The surface this binder covers is a stretch of helices with a hydrophobic core and charged edges, together with nearby loops and a short strand. It belongs to the omega subunit of bacterial DNA-directed RNA polymerase.

The target sequence: MARITIEDCLNRVPNRFKLVHMVAKRVRQIREGSEYLVSSPKNEDIVVALREIAAAKVFIKKEPDKE

The starting binder: DDDDDEDLKLAKAFLKVMLEALEEVLEEAEDMDDREYRRVIRAIRVIRRMMRSSEETGEFDVEEFLEANDEVVSVIFGDEDLEIEIQ

Backbone model:
Amino acid sequence: MARITIEDCLNRVPNRFKLVHMVAKRVRQIREGSEYLVSSPKNEDIVVALREIAAAKVFIKKEPDKE
Amino acid sequence: DDDDDEDLKLAKAFLKVMLEALEEVLEEAEDMDDREYRRVIRAIRVIRRMMRSSEETGEFDVEEFLEANDEVVSVIFGDEDLEIEIQ
Repeated sequence: MARITIEDCLNRVPNRFKLVHMVAKRVRQIREGSEYLVSSPKNEDIVVALREIAAAKVFIKKEPDKE
Repeated sequence: DDDDDEDLKLAKAFLKVMLEALEEVLEEAEDMDDREYRRVIRAIRVIRRMMRSSEETGEFDVEEFLEANDEVVSVIFGDEDLEIEIQ
């Protein structure tokens, strides 16, 4: 069973400010009906989001809007 | 049992990240208006309350956590948009 630390999450993002933003976005997706991307023994959305980021399942997308 | 403790540790560590981000905003802000300042202070108080409550109960109020997280994002990023991609 893999252990996840906050440092695992921080290594996946440019900085801690982006981490906070990513978690907010991902948790909202989950509450709107998106499925979990990882197996979690707990169903707390915030912990799931952190685990997803640490597992490289969630990424910051480069700016897409140009039409 | 051990998985519960690890998830709680991860959630607490993330709350500390949010708190530290807000405290840095306060230290580095030079022209924060009164309304923004009050929002930051309120968010800090909510996060600290959640940390204390989690030590007593071993769990977090998810709705309160989401509200605090959204407030932190609003304070730090304003109207910047972040898009995420899922695999």

Every structure here is computed, and every verdict on binding comes from a prediction of the interface, with nothing measured.

The binder's first helix lays L10, F14 and V17 against a target patch that includes I6, L19, V20 and L50. Its third helix covers the target's F17, H21, A24 and I46, and its tail pairs with the target's K57 to K61. All mutations are in the binder, and each mutant is made from the running best and compared with it.

D4E with D7N probably makes no difference to predicted binding. Both sit early in the first helix. E4 keeps the salt bridge to the target's K42, while the uncharged N7 still touches the target's V47 but gives up the bridge to R51. That bridge may be dispensable, or offset by a new one between binder E80 and target K18.

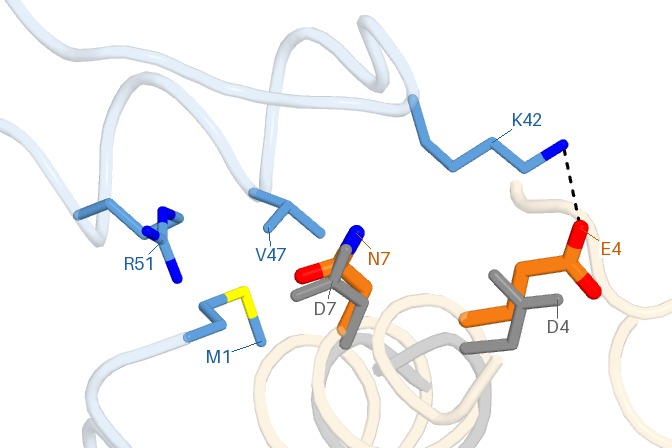
D7N and D4E near the target's K42, V47 and R51, with old side chains in gray, new ones in orange and target residues in blue. In every panel, a dashed line is a polar contact in that particular model; the description keeps to bonds found in a majority of the models.

If I had to sum up L8H, E63P and Q87N in a word, the prediction would be neutral. Positions 8 and 63 have little or no contact with the target. At the tail's end, N87 keeps the backbone hydrogen bond to the target's K57 and still lies against K57 and F59.

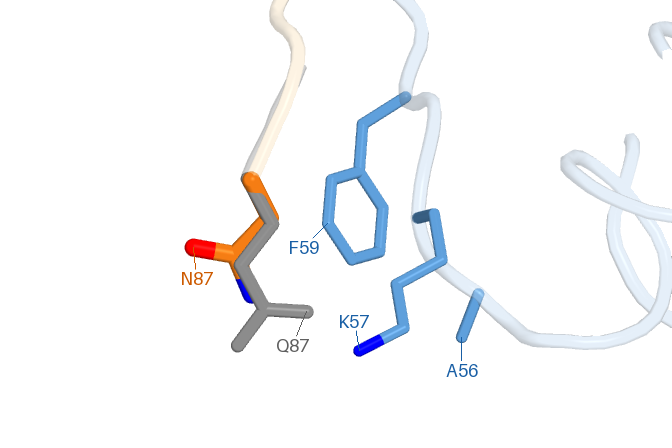
Q87N beside the target's K57 and F59.

The combination of E6H, L10E and E83K seems to do nothing to computed binding. E10 loses leucine's contact with the side of the target's I6 and with L50, but hydrogen-bonds to the I6 backbone. H6 bonds to the target's I4 backbone, and K83 keeps the backbone pairing with its K61. The new polar bonds may pay for the lost hydrophobic contact.

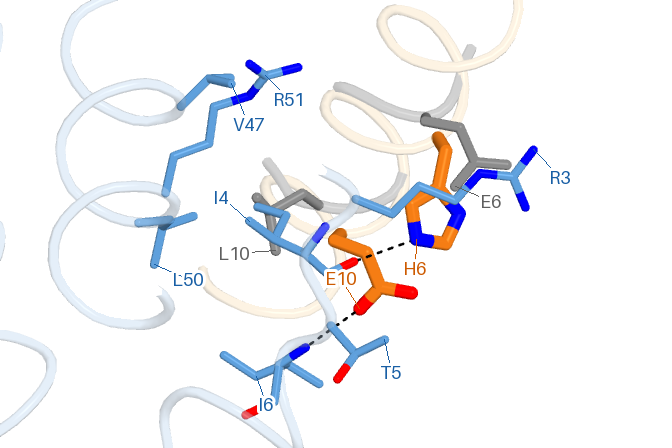
L10E and E6H near the target's R3, I4, I6 and L50.

E6Y, D7Q and L82H together probably leave predicted binding where it is. Y6 rests on the target's R3 and bonds to the I4 backbone, while Q7 keeps V47 and loses the R51 salt bridge. In the loop before the binder's strand, H82 trades the target's M22 for K18 and a backbone hydrogen bond to K25. Gains and losses could be cancelling.

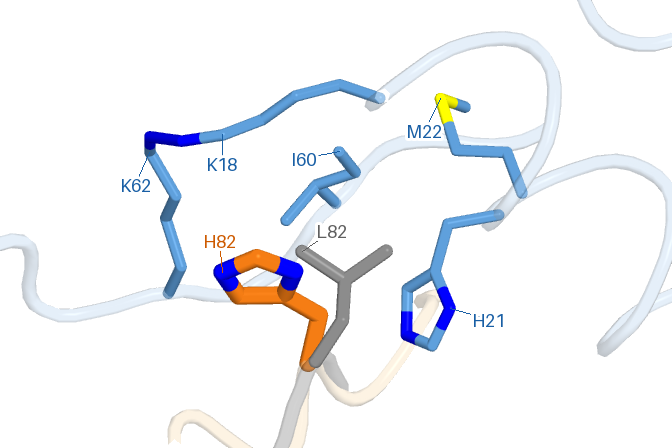
L82H among the target's K18, H21, M22 and I60.

In a word, the forecast for A21Q with Q87D is neutral. In the first helix, Q21 adds the target's R16 to alanine's contact with F17. D87 stops resting on the target's K57 and F59 but keeps its backbone bond, which suggests that the terminal side chain matters little.

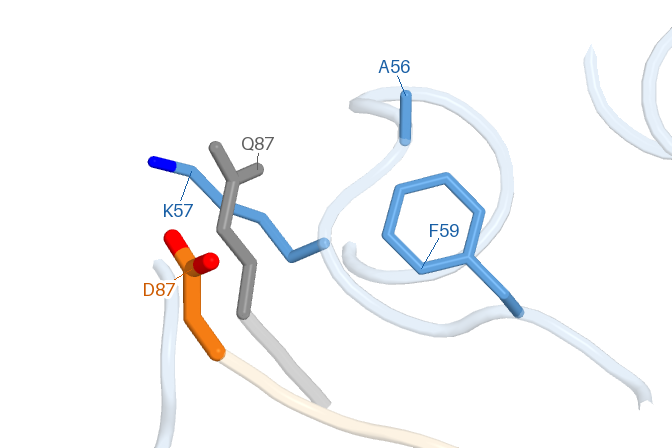
Q87D beside the target's K57 and F59.

The L66T and D70R pair seems to help predicted binding, and becomes the running best. Both lie in the third helix, and both give up contacts: T66 only grazes the target's V27, R31 and I46, where leucine sat firmly, and R70 loses the salt bridge to R28. Meanwhile binder N69 gains hydrogen bonds to the backbone of the target's V20 and A24, and binder V62 reaches its E44. The helix may seat better, but those N69 bonds also appear in a neutral mutant, so the contacts leave the gain partly unexplained.

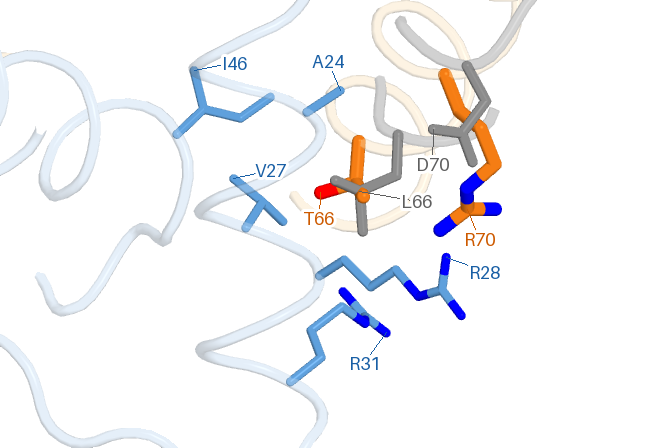
L66T and D70R near the target's V27, R28, R31 and I46.

K9R with E83Q probably has no effect on modelled binding. Neither side chain at position 9 holds the target steadily, and Q83 keeps the pairing with the target's K61. A bond between backbones can survive a change of side chain.

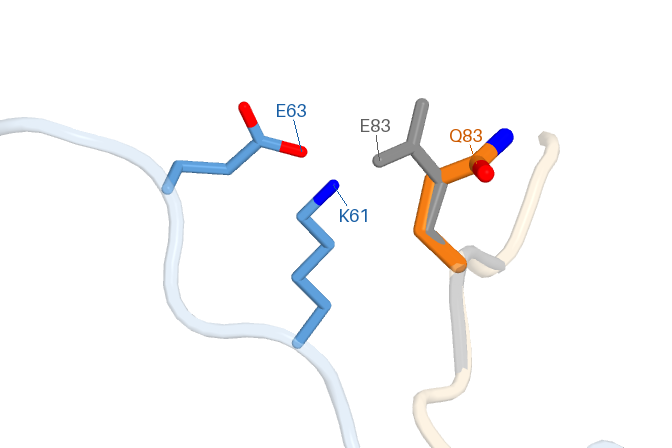
E83Q near the target's K61 and E63.

My one-word summary of the prediction for L10Y is worse. Leucine lies against the target's T5, I6 and L50. Tyrosine gains contact and a backbone hydrogen bond at I4 but leaves I6. Since glutamate was tolerated here in other company, polarity alone is an unlikely cause, and the large ring may simply fit poorly.

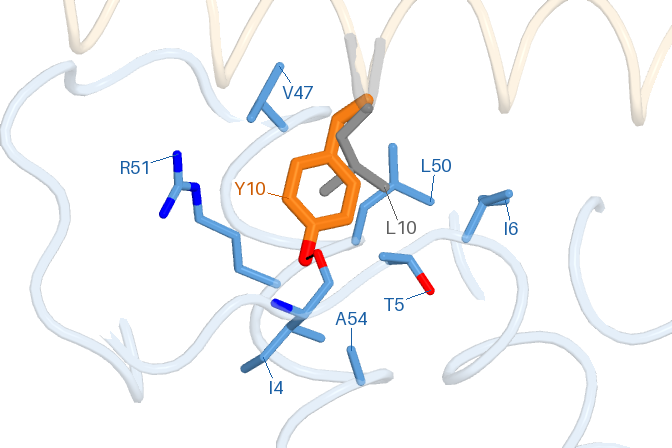
L10Y among the target's I4, T5, I6 and L50.

The D7Q change seems to help computed binding, and is carried forward. Glutamine gives up the salt bridge to the target's R51, keeps V47, and reaches the neighbouring loop, touching N43 and hydrogen-bonding to the E44 backbone. A longer, neutral amide plausibly suits a site beside an acidic residue. The earlier, neutral mutant containing Q7 lacked these loop contacts, so the benefit may depend on context.

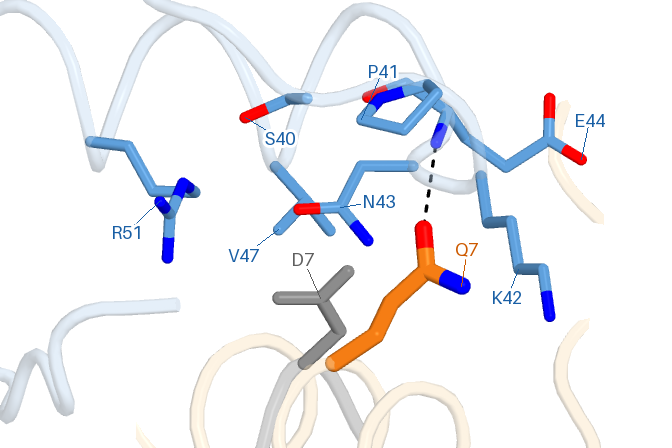
D7Q near the target's N43, E44, V47 and R51.

V17M probably impairs predicted binding. In the middle of the first helix, methionine keeps the target's I6 and R16 and extends to L19. However, binder F14 loses L19, and Q7 loses its bond to the target's E44. The longer side chain may crowd its neighbour and shift the helix.

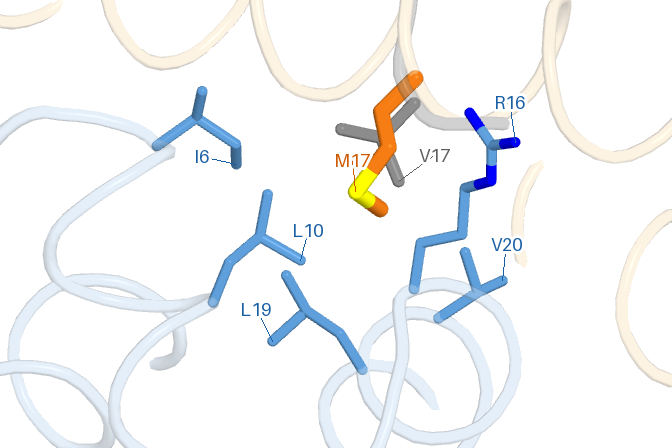
V17M beside the target's I6, R16 and L19.

Asked for one word on V62F, E83D and I86L, I would call the prediction better, and this mutant becomes the running best. In the third helix, F62 adds the target's V47 to its contact with E44. In the strand, L86 adds the target's V58 to R26 and L37. D83 loses side-chain contact with the target's K61, salt bridge included, but keeps the backbone pairing. Fuller hydrophobic coverage is a reasonable explanation, though no single mutation can claim the credit.

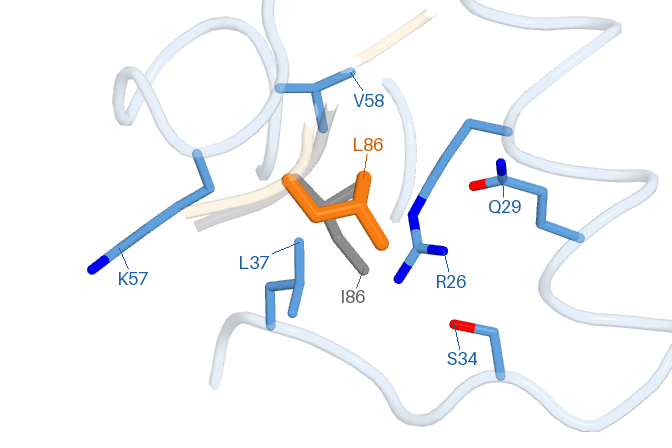
I86L among the target's R26, L37 and V58.

The E6R and Q7N pair seems to hurt modelled binding. R6 replaces a salt bridge to the target's R3 with a meeting of positive side chains. The shorter N7 bonds to the target's N43 but no longer to the E44 backbone. Either change could be responsible.

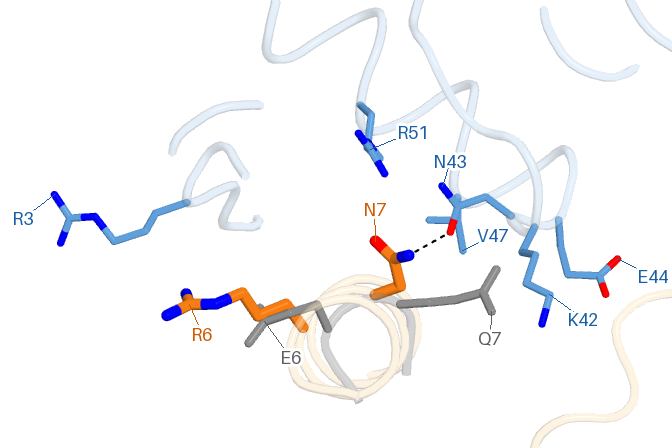
Q7N and E6R near the target's R3, N43 and E44.

L10V with D81W probably impairs predicted binding severely. Valine retains only the target's L50, leaving I4, T5 and I6. In the binder's loop, W81 spreads over the target's H21, A24 and K25 but cannot keep aspartate's salt bridge to K25. An underfilled patch and a lost charge pair are both plausible costs.

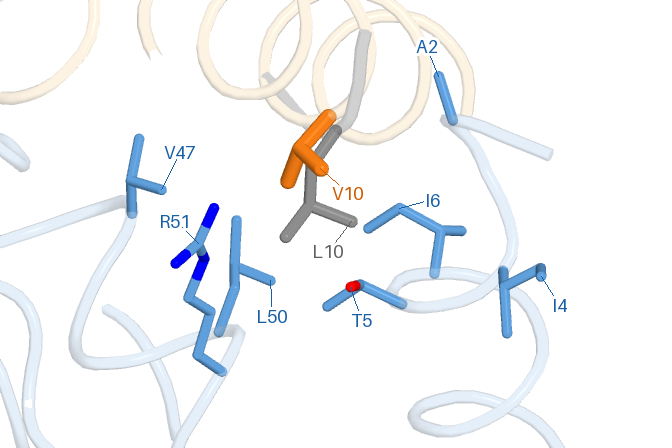
L10V near the target's I4, T5, I6 and L50.

Summed up in a word, E80D, I84V and L86H are predicted to be worse. D80 loses the backbone bond to the target's H21. I84 had lain against the target's K25, R26, Q29 and V58, and L86 against R26, L37 and V58, but neither replacement holds any steady contact. Binder D83 also loses its pairing with K61, so the tail appears to come away, perhaps for want of hydrophobic anchors.

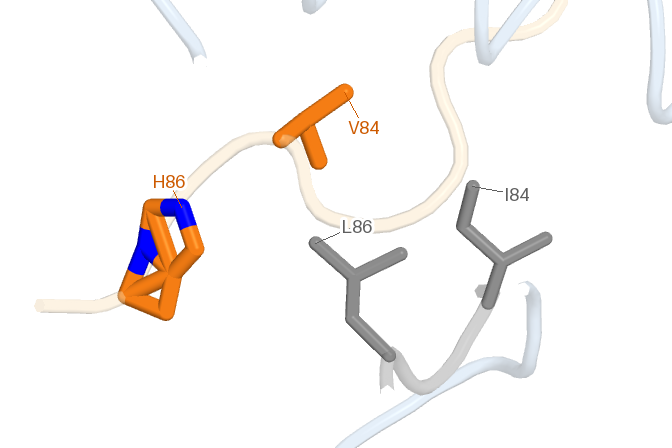
I84V and L86H, with the old binder laid onto the new pose and no target residue close enough to draw.

The E80N change seems to do nothing to predicted binding. Asparagine only brushes the target's H21, and the backbone bond is gone. That bond is apparently expendable, which points to the strand mutations as the likelier trouble in the previous mutant.

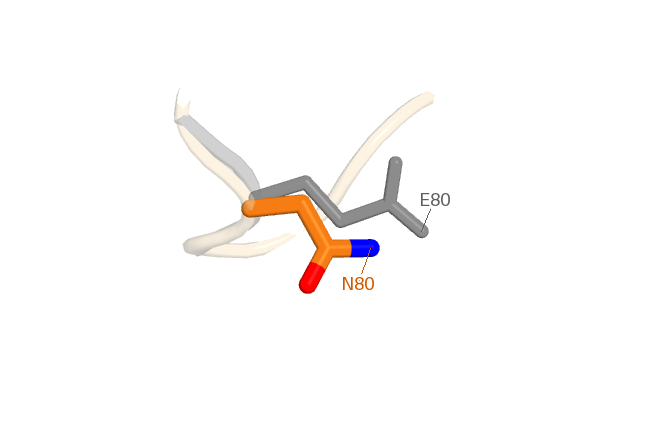
E80N, with no target residue close enough to draw.

A13I with A21I probably weakens computed binding a great deal. Both alanines face the target from the first helix. I13 adds the target's A2 and R3 to I6, and I21 adds R16 and V20 to F17. Yet binder V17 loses the target's I6, and binder E6 loses its bridge to R3. Branched side chains may wedge the helix out of place, although the unbranched Q21 was tolerated.

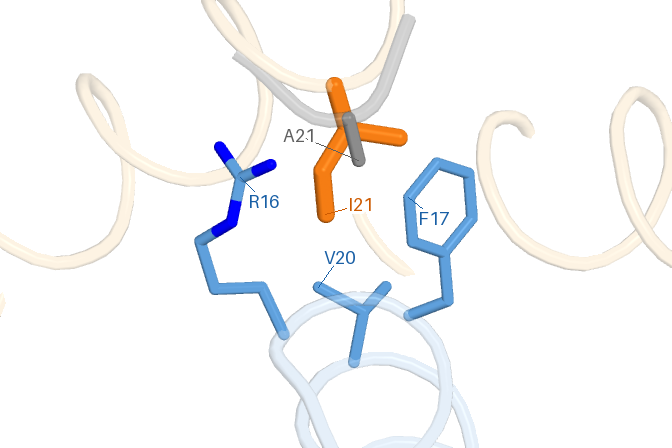
A21I beside the target's R16, F17 and V20.

For L82I, my word for the prediction is neutral. Isoleucine keeps the target's H21 and M22 and the backbone bond to K25, and adds contact with K25 and I60. This loop position looks accommodating, as it did with histidine.

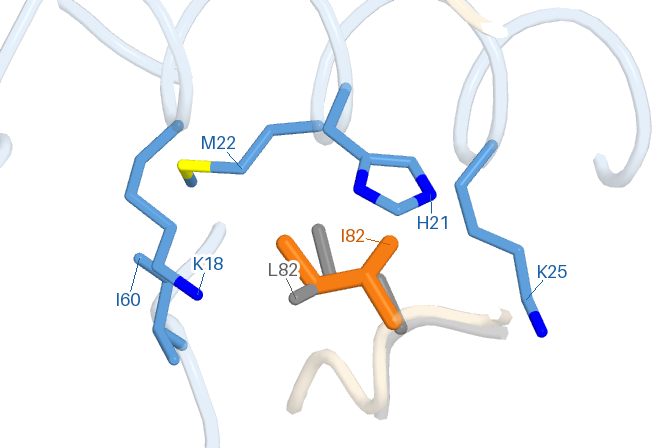
L82I among the target's H21, M22, K25 and I60.

The K9W and L86N pair seems to hurt predicted binding. W9 removes a positive charge near the target's R3 and rests on R3 and T5, which looks harmless. N86 keeps only the target's L37, losing R26 and V58, and binder L82 loses its bond to K25. A small polar residue at this strand anchor is the likelier cause, though it is not tested alone.

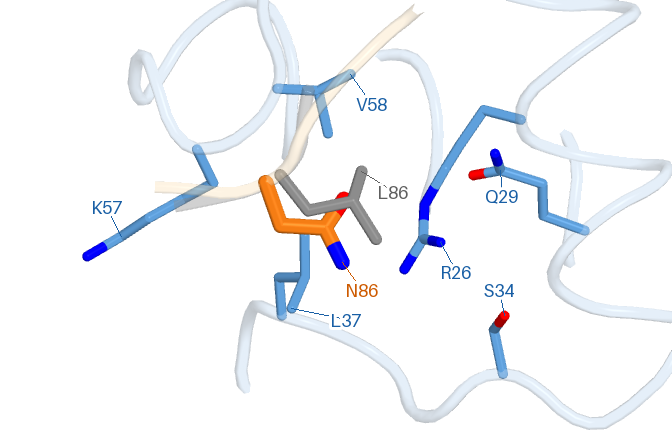
L86N near the target's R26, L37 and V58.

Q7N with A11Y probably impairs modelled binding badly. N7 again swaps the bond to the target's E44 backbone for one to N43. A11 only grazed the target's V47, and tyrosine finds no steady contact, while binder V73 loses the target's A24. The ring may disturb how the helices sit, but the contacts do not explain so large a drop.

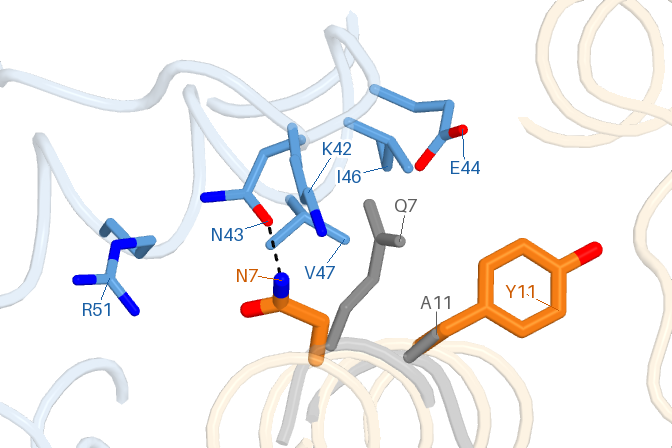
Q7N and A11Y near the target's N43, E44 and V47.

The best design overall carries D7Q, V62F, L66T, D70R, E83D and I86L. It is predicted to bind far better than the start, and its interface is modelled with confidence.

Its sequence: DDDDDEQLKLAKAFLKVMLEALEEVLEEAEDMDDREYRRVIRAIRVIRRMMRSSEETGEFDFEEFTEANREVVSVIFGDEDLDIELQ

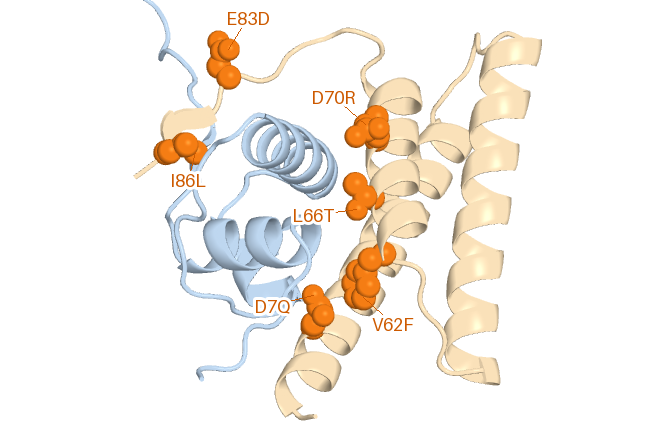
The final complex, with the target in pale blue, the binder in pale orange and the side chains that differ from the start as orange spheres.

The predictions favor a first helix that fits closely over the target's I6, L19, V20 and L50, with leucine at binder position 10, valine at 17 and the untested F14 between them. They favor glutamine at 7, long enough to reach the target's E44 backbone. In the third helix they favor T66 with R70, and F62 against the target's V47, each supported only as part of a group. The tail does best with sizeable hydrophobic residues at 84 and 86 against the target's R26, L37 and V58, while positions 80, 82, 83 and 87 tolerate the substitutions made in neutral mutants.

The predictions discourage tyrosine at 10, methionine at 17, and smaller or polar strand anchors. With less certainty, since these come in combinations, they also discourage added bulk at 11, isoleucines at 13 and 21, valine at 10, shortening Q7, and giving up the acidic E6 and D81 opposite the target's R3 and K25. Throughout, extra contact is favored only when the rest of the interface stays well seated.